Student: Which surface of the target, a DUF1697 domain-containing protein from Nocardioides, does this nanobody cover?

The target sequence is MQVAFFRNLNLGQRRSPSRVQLLAAFADEGAVDVLSHQGNGTVAFRHPVGRSPQDLADAVVTRLGPLCEYDDVVLVRAVDWLRDLGLASYPDGCELTLMDGPGPFPEPLPWEPDRGEVTVLAAGARHAIVLNHRDRRSNGTPVVEWRLGVPATSRGAGTVLRLLERLER

The starting nanobody is QVQLQESGGGLVQAGGSLRLSCAGSGRTSSIALMAWFRQAPGKEREFVSSIIVKSGSIVYRDSVKGRFTIARDNAANAVYLQMNSLKPEDTAVYYCAALLAGENKFYWGQGTQVTVSS

Predicted complex (target, then binder):
């Protein structure tokens, strides 16, 4: 079981697919057990044997271009990898920020970028866990993109935990 | 594995002061960050203040800046929160928290109640 995290996707909005279009695009690429979680482009799926799950999700993005003009990145993570992050221990205001890029952060962690709006608590080659000190004015995506120079996307830790609970049923 | 225990909560009138303490036991040498969070009835737990062990870097939530002071005592494996000029909106359960280096896991105390009456 894999989860696709689409950057800047909001179901039904301008330059984003409908839920039906998104699910159909996954099905047309051979994905099964497809579940769209909330409205932010978080999609659980199983991929065919021998096909890269990232390649499958990238092909979905390609299909969405003609349908709704969606043109951004998608990042795929295994459900077991997400479970191993230990997100349940983190405060509700924490975010999981995903990227495929040069890791690790050059700074020792925990790290507080200038202005003190967030703390990067933990990070690996493909993620960061970020504590937001202010309500909803900053998140991990701008910090990671600025510092590492690669595209990123973020979800609240609670959003990921609720998805993982749905997938256990 | 770290155990955290808060103390120093209580009832105080607006404008008063309290000092919260958090004592750590267990693998305290691995603590990278200590923090205070609070949760008012019917609200989400919110950040109050933090201190990074190695750098000594301190952050405060804007609404407590200038009124609250976080301090750490390395010898006692403890963190404190001095709360001055308390307001009714500071009423909450206050939680001590620690992030251990290398574990990617937060440890939490059980909380101490602070009640500020007008």
């Amino acid at each position: 079981m894999q989860v696709a995290f689409f950057r800047n996707l909001n179901l039904g909005q301008r330059r984003s697919p409908s839920r039906v279009q998104l699910l159909a695009a996954f099905a047309d690429e051979g994905a099964v057990d497809v579940l769209s979680h909330q409205g932010n482009g978080t999609v659980a799926f199983r991929h065919p044997v021998g096909r890269s799950p990232q390649d499958l999700a990238d092909a979905v993005v390609t299909r969405l271009g003609p349908l709704c003009e969606y043109d951004d990145v998608v990042l795929v993570r295994a459900v077991d990898w997400l479970r191993d992050l230990g997100l349940a221990s983190y405060p509700d205001g924490c975010e999981l920020t995903l990227m495929d890029g040069p890791g690790p952060f050059p700074e020792p962690l925990p790290w507080e970028p200038d202005r003190g709006e967030v703390t990067v608590l933990a990070a690996g080659a493909r993620h960061a866990i970020v504590l937001n000190h202010r309500d909803r004015r900053s998140n991990g995506t701008p910090v990671v993109e600025w510092r590492l120079g690669v595209p990123a996307t973020s979800r609240g830790a609670g959003t990921v935990l609720r998805l993982l609970e749905r997938l256990e049923r | 594995q770290v155990q955290l225990q808060e103390s120093g909560g209580g009832l105080v009138q607006a404008g008063g002061s309290l000092r919260l303490s958090c004592a750590g036991s267990g693998r305290t040498s691995s603590i990278a960050l200590m923090a205070w969070f609070r949760q008012a009835p019917g609200k989400e737990r919110e950040f109050v203040s933090s201190i990074i062990v190695k750098s000594g870097s301190i952050v405060y939530r804007d609404s407590v800046k200038g009124r609250f002071t976080i301090a750490r005592d390395n010898a006692a494996n403890a963190v404190y929160l001095q709360m001055n000029s308390l307001k009714p909106e500071d009423t909450a359960v206050y939680y001590c928290a620690a992030l251990l280096a290398g574990e990617n896991k937060f440890y939490w105390g059980q909380g101490t109640q602070v009640t500020v009456s007008s």

Tutor: It covers a patch of strands, loops and a little helix. Numbering each chain sequentially, without an antibody scheme, the patch includes the target's Pro91, Pro110, Leu121 and Leu131, with charged Glu112 and Asp135 among its polar residues. Both CDR loops and framework take part. All structures and outcomes here are computational predictions, not laboratory measurements.

Student: In CDR3, the backbone of Asn104 hydrogen-bonds to the target's Tyr90. What does p.Asn104Asp do?

Tutor: Predicted binding is reduced, and the candidate has no reliable docked position. Aspartate is nearly the same shape, so the added charge may be responsible.

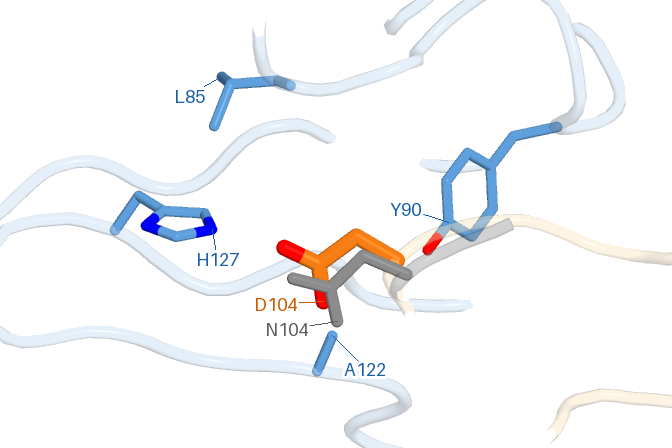
The binder's p.Asn104Asp near target Leu85 and Tyr90, with the old side chain gray, the new one orange and target residues blue. The close-ups each come from a single predicted structure, whose polar contacts are dashed; the text counts only contacts that most of the models share.

Student: Phe106, also in CDR3, lies against target Ser89, Tyr90, Pro91 and Leu121, and its backbone hydrogen-bonds to Ser89. How about p.Phe106Ile?

Tutor: It is predicted to bind worse, and its placement is uncertain. Isoleucine is hydrophobic too, but probably cannot cover what the flat ring covers.

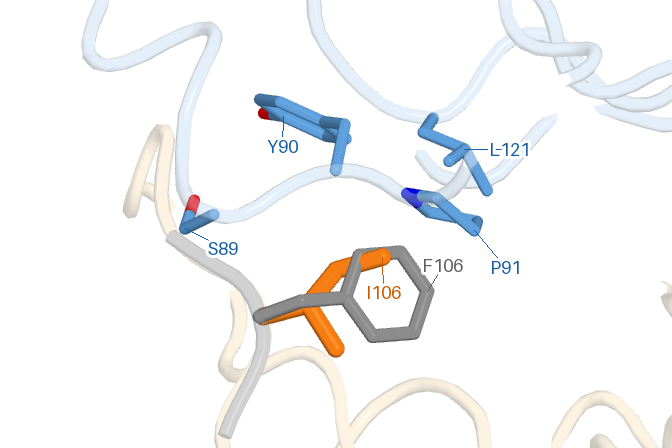
The binder's p.Phe106Ile with target Ser89, Tyr90, Pro91 and Leu121.

Student: And p.Ile52Pro in CDR2, where the isoleucine rests on target Pro110 and Glu112?

Tutor: That candidate comes out behind in the prediction, without a trustworthy arrangement of the two chains. Proline reaches less far and may distort the local backbone.

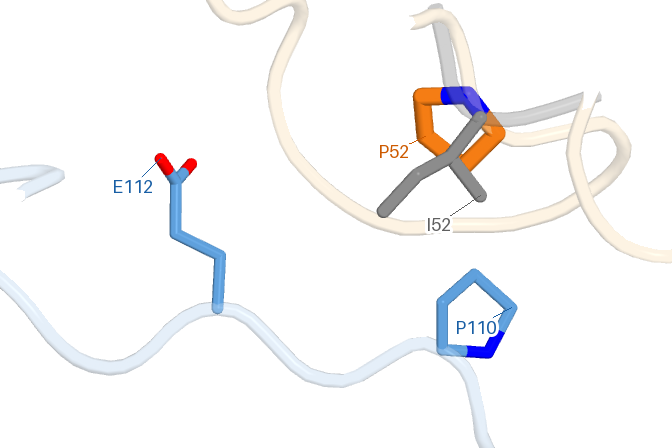
The binder's p.Ile52Pro with target Pro110 and Glu112.

Student: Lys105 in CDR3 only grazes target Ser89 and Tyr90. What happens with p.Lys105Gly?

Tutor: Predicted binding is greatly improved, making this the best design so far. The backbone hydrogen bond to target Tyr90 now comes from Gly105 instead of Asn104, which settles against target Leu85. The binder's Phe106 loses contact with Tyr90, while its Glu44 meets target Asp92 and its Glu46 nears target Asp135, both like-charge pairings. Having no side chain probably lets the loop bend into a closer fit.

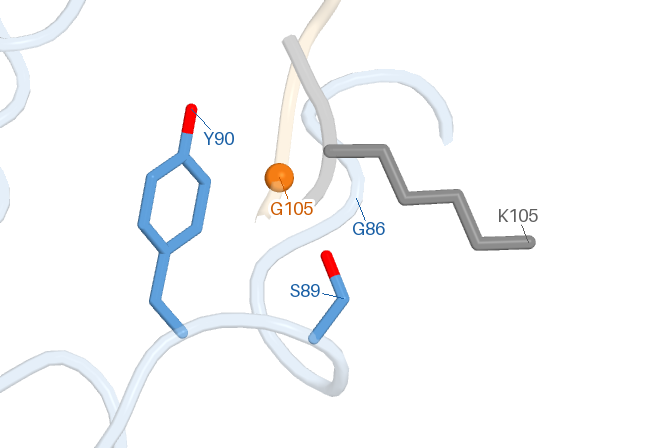
The binder's p.Lys105Gly with target Gly86, Ser89 and Tyr90.

Student: With Gly105 kept and Asn104 against target Leu85, how does p.Asn104Met fare?

Tutor: It is predicted to bind worse. Methionine still touches Leu85, but the binder's Phe106 loses its backbone hydrogen bond to target Ser89. The longer side chain may nudge the loop out of place.

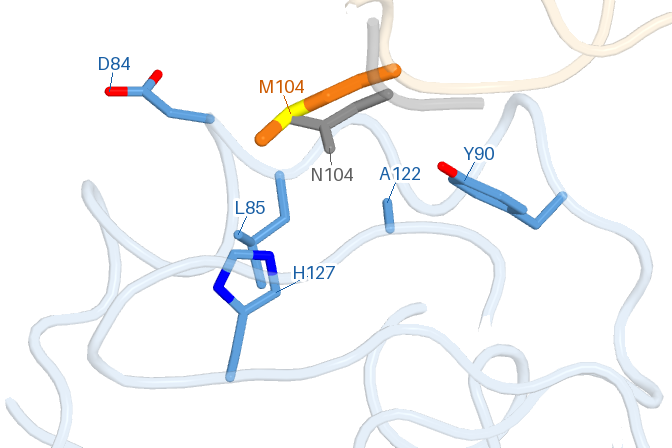
The binder's p.Asn104Met with target Asp84, Leu85 and Tyr90.

Student: In CDR1, Leu33 contacts target Pro110. What about p.Leu33Phe?

Tutor: This replacement is predicted to boost binding and joins Gly105 in the best design so far. The ring keeps Pro110 and also reaches target Thr119, Leu121 and Leu131, apparently filling nonpolar space that leucine leaves open. The binder's Ile52 gains target Trp111, and its Phe106 regains target Tyr90 while giving up a backbone-to-backbone hydrogen bond with target Ser89.

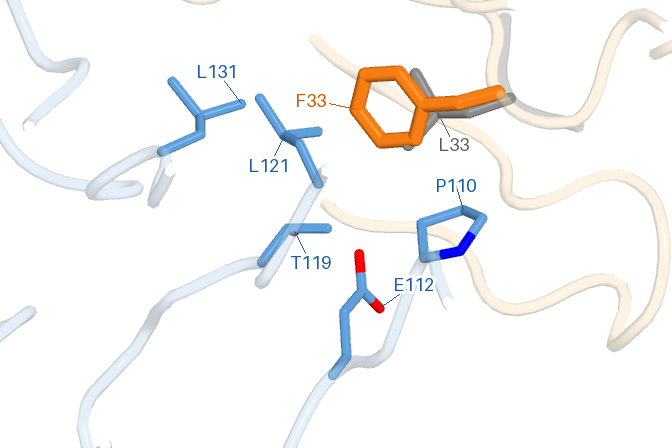
The binder's p.Leu33Phe with target Pro110, Thr119, Leu121 and Leu131.

Student: Glu103 in CDR3 just brushes target Ala122. What comes of p.Glu103Arg?

Tutor: Predicted binding is sharply reduced. Arginine makes no lasting contact with the target. Since glutamate makes so little itself, the contacts don't explain the drop.

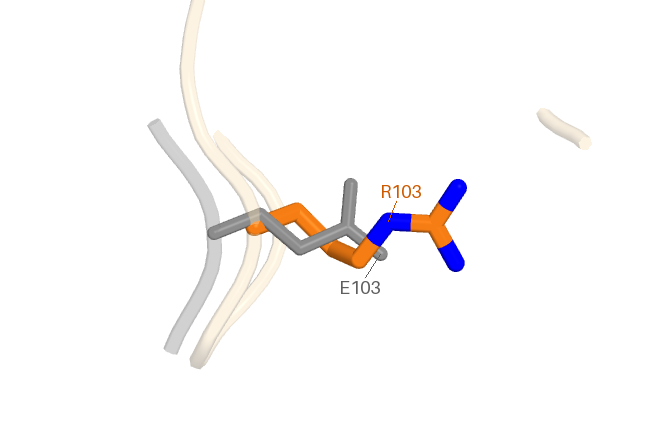
The binder's p.Glu103Arg, with no target residue close enough to draw.

Student: Ile52 now lies against target Pro110, Trp111 and Glu112. How does p.Ile52Leu compare?

Tutor: It comes out behind in the prediction. Leucine keeps Pro110 and Glu112 but misses Trp111. The binder's Leu99 picks up target Pro110, while its Phe33 loses both that proline and target Leu131. Isoleucine's particular branching seems to fit here and help seat the neighboring ring.

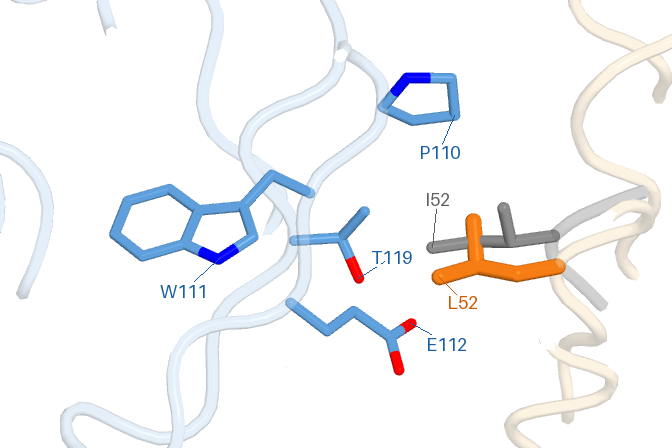
The binder's p.Ile52Leu with target Pro110, Trp111 and Glu112.

Student: What does p.Asn104Tyr do, where the asparagine touches target Leu85?

Tutor: The candidate is predicted to bind much worse. Tyrosine leaves Leu85 and lies against target Ala122 and His127 instead. The ring may be too bulky for the original spot, and its new contacts evidently don't compensate.

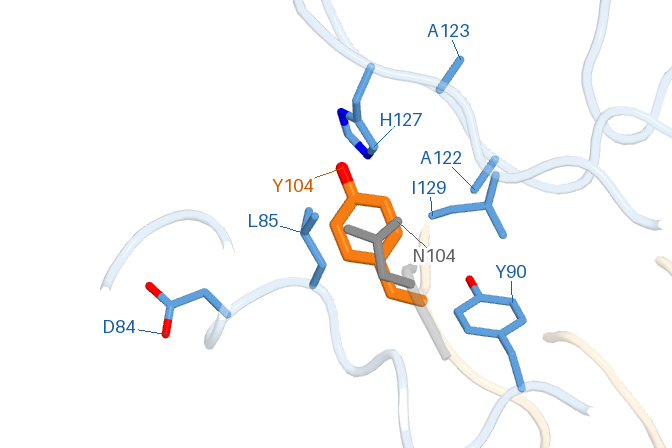
The binder's p.Asn104Tyr with target Leu85, Ala122 and His127.

Student: And p.Glu103Leu, replacing the glutamate that skims target Ala122?

Tutor: That is predicted to diminish binding greatly. Leucine finds no stable partner on the target. The binder's Asn104 gains a hydrogen bond to the backbone of target Asp84, and its Glu44 loses contact with target Asp92. With arginine also behind, glutamate may support the loop's shape or charge balance, though the contacts cannot confirm that.

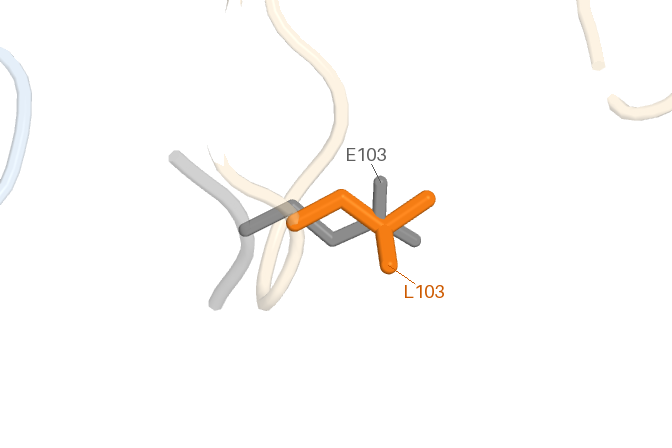
The binder's p.Glu103Leu, with no target residue near enough to show.

Student: Ser57 in CDR2 hydrogen-bonds to target Glu112. What is the result of p.Ser57Ile?

Tutor: It falls far behind in the prediction. Isoleucine has no hydroxyl to offer and hardly reaches Glu112, and the binder's Ile52 loses target Trp111 and Glu112. The small polar serine probably anchors this part of CDR2.

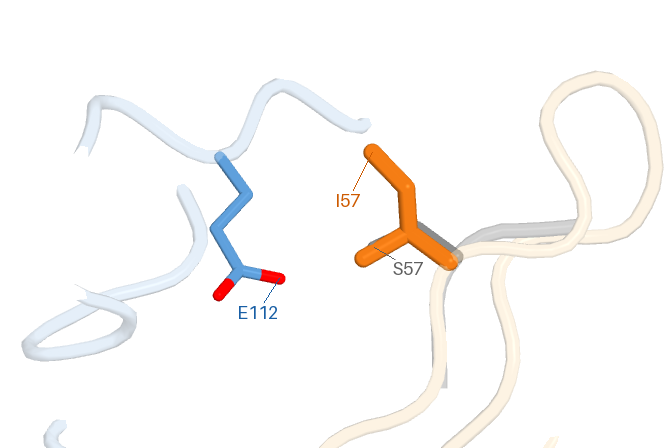
The binder's p.Ser57Ile with target Glu112.

Student: Phe33 spans target Pro110, Thr119, Leu121 and Leu131. What about p.Phe33Ser?

Tutor: Predicted binding is greatly reduced, and no dependable complex emerges. Serine presumably leaves that nonpolar surface uncovered, which fits the order here: phenylalanine, then leucine, with the small polar residue faring poorly.

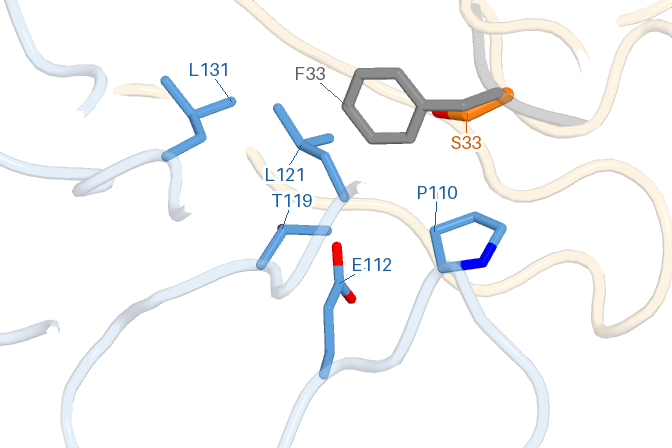
The binder's p.Phe33Ser, laid onto the earlier design's pose, with target Pro110, Thr119, Leu121 and Leu131.

Student: How does p.Ile52Glu fare, given isoleucine's contacts with target Pro110, Trp111 and Glu112?

Tutor: It is predicted to bind far worse, with no clear docking position. A likely reason is that it puts a negative charge beside Glu112, in a spot suited to a hydrophobic side chain.

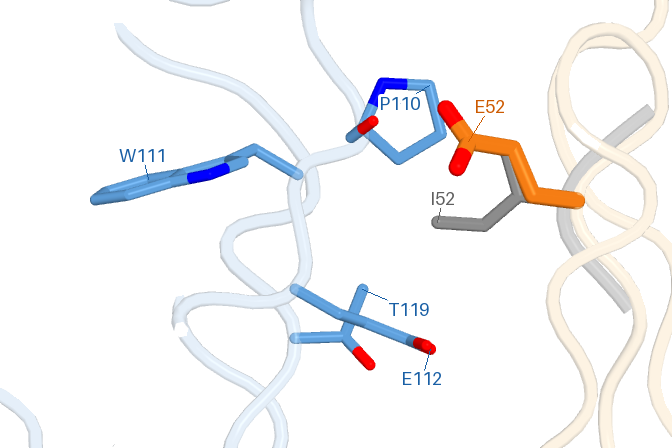
The binder's p.Ile52Glu, laid onto the earlier design's pose, with target Pro110, Trp111 and Glu112.

Student: Gly105 hydrogen-bonds through its backbone to target Tyr90. What happens with p.Gly105Ser?

Tutor: The candidate comes out well behind in the prediction. Serine loses that bond and only grazes target Ser89 and Tyr90, as lysine does. The binder's Asn104 comes off target Leu85, and its Glu44 off target Asp92. Even a small side chain seems to obstruct the fit that glycine allows.

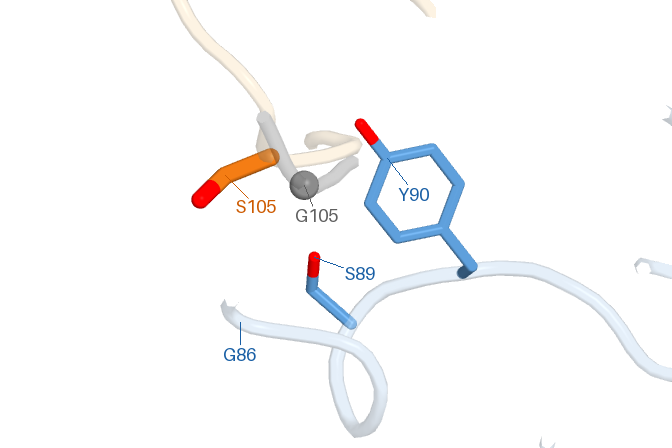
The binder's p.Gly105Ser with target Gly86, Ser89 and Tyr90.

Student: Phe106 touches target Tyr90, Pro91 and Leu121, and its backbone still bonds to target Ser89. And p.Phe106Trp?

Tutor: This replacement is predicted to diminish binding severely, and the nanobody's position becomes uncertain. With isoleucine also behind, the site appears to need phenylalanine's size and shape, beyond mere hydrophobicity.

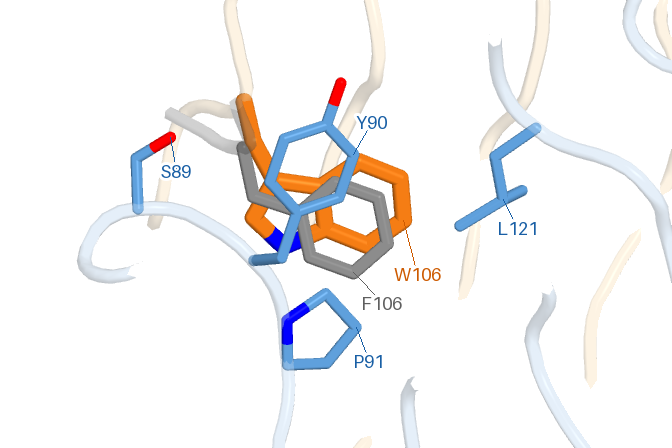
The binder's p.Phe106Trp with target Ser89, Tyr90, Pro91 and Leu121.

Student: What about p.Asn104Lys, at the contact with target Leu85?

Tutor: Predicted binding is strongly reduced. Lysine keeps Leu85 and adds a hydrogen bond to the backbone of target Asp84, but the binder's Ile52 loses target Trp111. As with methionine, a long side chain may shift the fit elsewhere, so an added bond need not mean a gain.

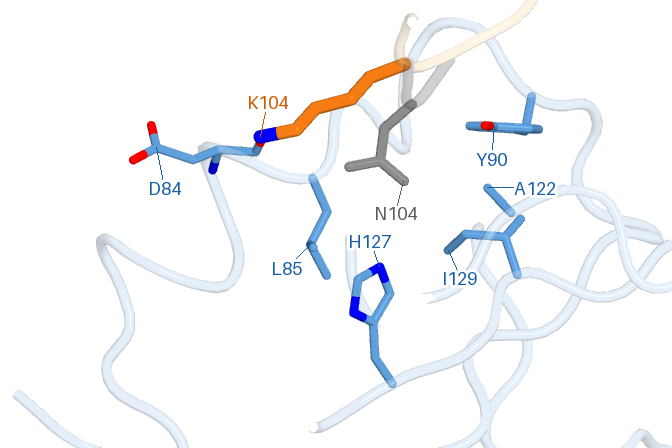
The binder's p.Asn104Lys with target Asp84, Leu85 and Tyr90.

Student: And p.Asn104Pro, replacing that same asparagine against target Leu85?

Tutor: It is predicted to bind better and becomes the best design so far, with Phe33 and Gly105 retained. Proline only lightly touches target Asp84, Leu85, Gly86 and Tyr90, so direct contacts don't explain the gain. Compact and uncharged, it may hold the loop in a suitable turn, which aspartate, methionine, tyrosine and lysine would not enforce.

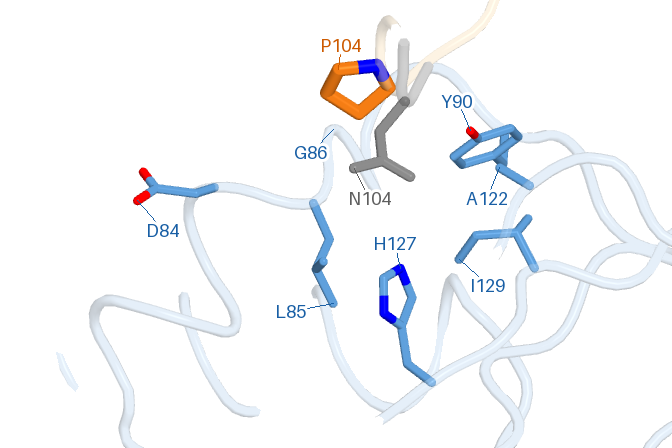
The binder's p.Asn104Pro with target Asp84, Leu85, Gly86 and Tyr90.

Student: Next to Pro104, Gly105 still makes its backbone hydrogen bond to target Tyr90. What does p.Gly105Val do?

Tutor: It comes out far behind in the prediction. Valine makes only glancing contact with target Ser89 and Tyr90, and the backbone bond passes to Pro104. The binder's Leu99 gains target Tyr90, while its Glu44 loses target Asp92. This resembles the starting arrangement, again suggesting that a side chain here hinders the closer fit.

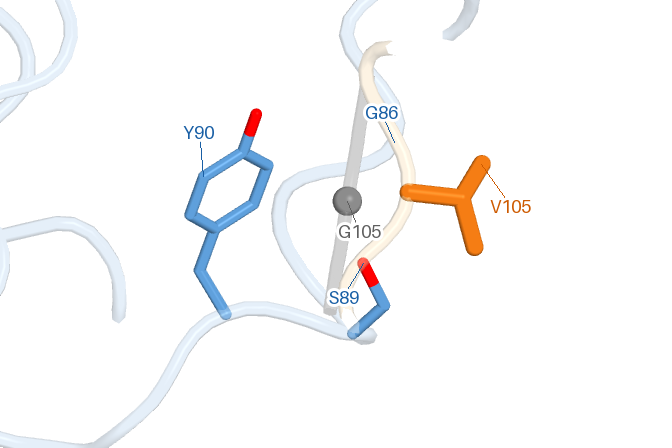
The binder's p.Gly105Val with target Gly86, Ser89 and Tyr90.

Student: Which design is best overall?

Tutor: The one carrying p.Leu33Phe/p.Asn104Pro/p.Lys105Gly. It is predicted to bind far better than the starting nanobody, and its modelled interface is confident.

Its sequence is QVQLQESGGGLVQAGGSLRLSCAGSGRTSSIAFMAWFRQAPGKEREFVSSIIVKSGSIVYRDSVKGRFTIARDNAANAVYLQMNSLKPEDTAVYYCAALLAGEPGFYWGQGTQVTVSS

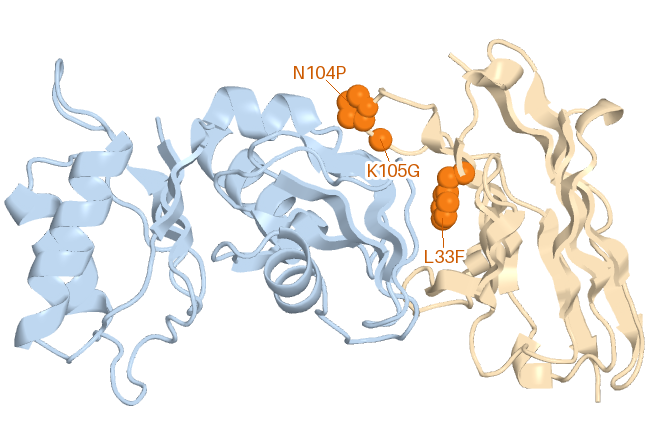
The whole final complex, with the target pale blue, the binder pale orange and side chains that differ from the start as orange spheres.

Student: So what does this target want from a binder?

Tutor: The predictions favor closely fitted hydrophobic side chains. The binder's Phe33 covers target Pro110, Thr119, Leu121 and Leu131, its Phe106 meets target Tyr90, Pro91 and Leu121, and its Ile52 rests on target Pro110, Trp111 and Glu112. Nearby, they favor a small hydrogen-bond donor, Ser57, for target Glu112.

In CDR3 they favor Glu103, for unclear reasons, then rigid Pro104 and flexible Gly105, with the backbones of Gly105 and Phe106 bonding to target Tyr90 and Ser89 respectively. The framework's Phe37, Phe47 and Trp108 add aromatic contacts, and its Arg61 and Asp62 form salt bridges with target Asp135 and Arg134, though no candidate probes those positions.

On the binder, the predictions argue against a side chain at 105, long, bulky or charged residues at 104, arginine or leucine at 103, and a hydrophobic substitute at 57. They also disfavor shrinking 33, reshaping or charging 52, and going either smaller or larger than phenylalanine at 106.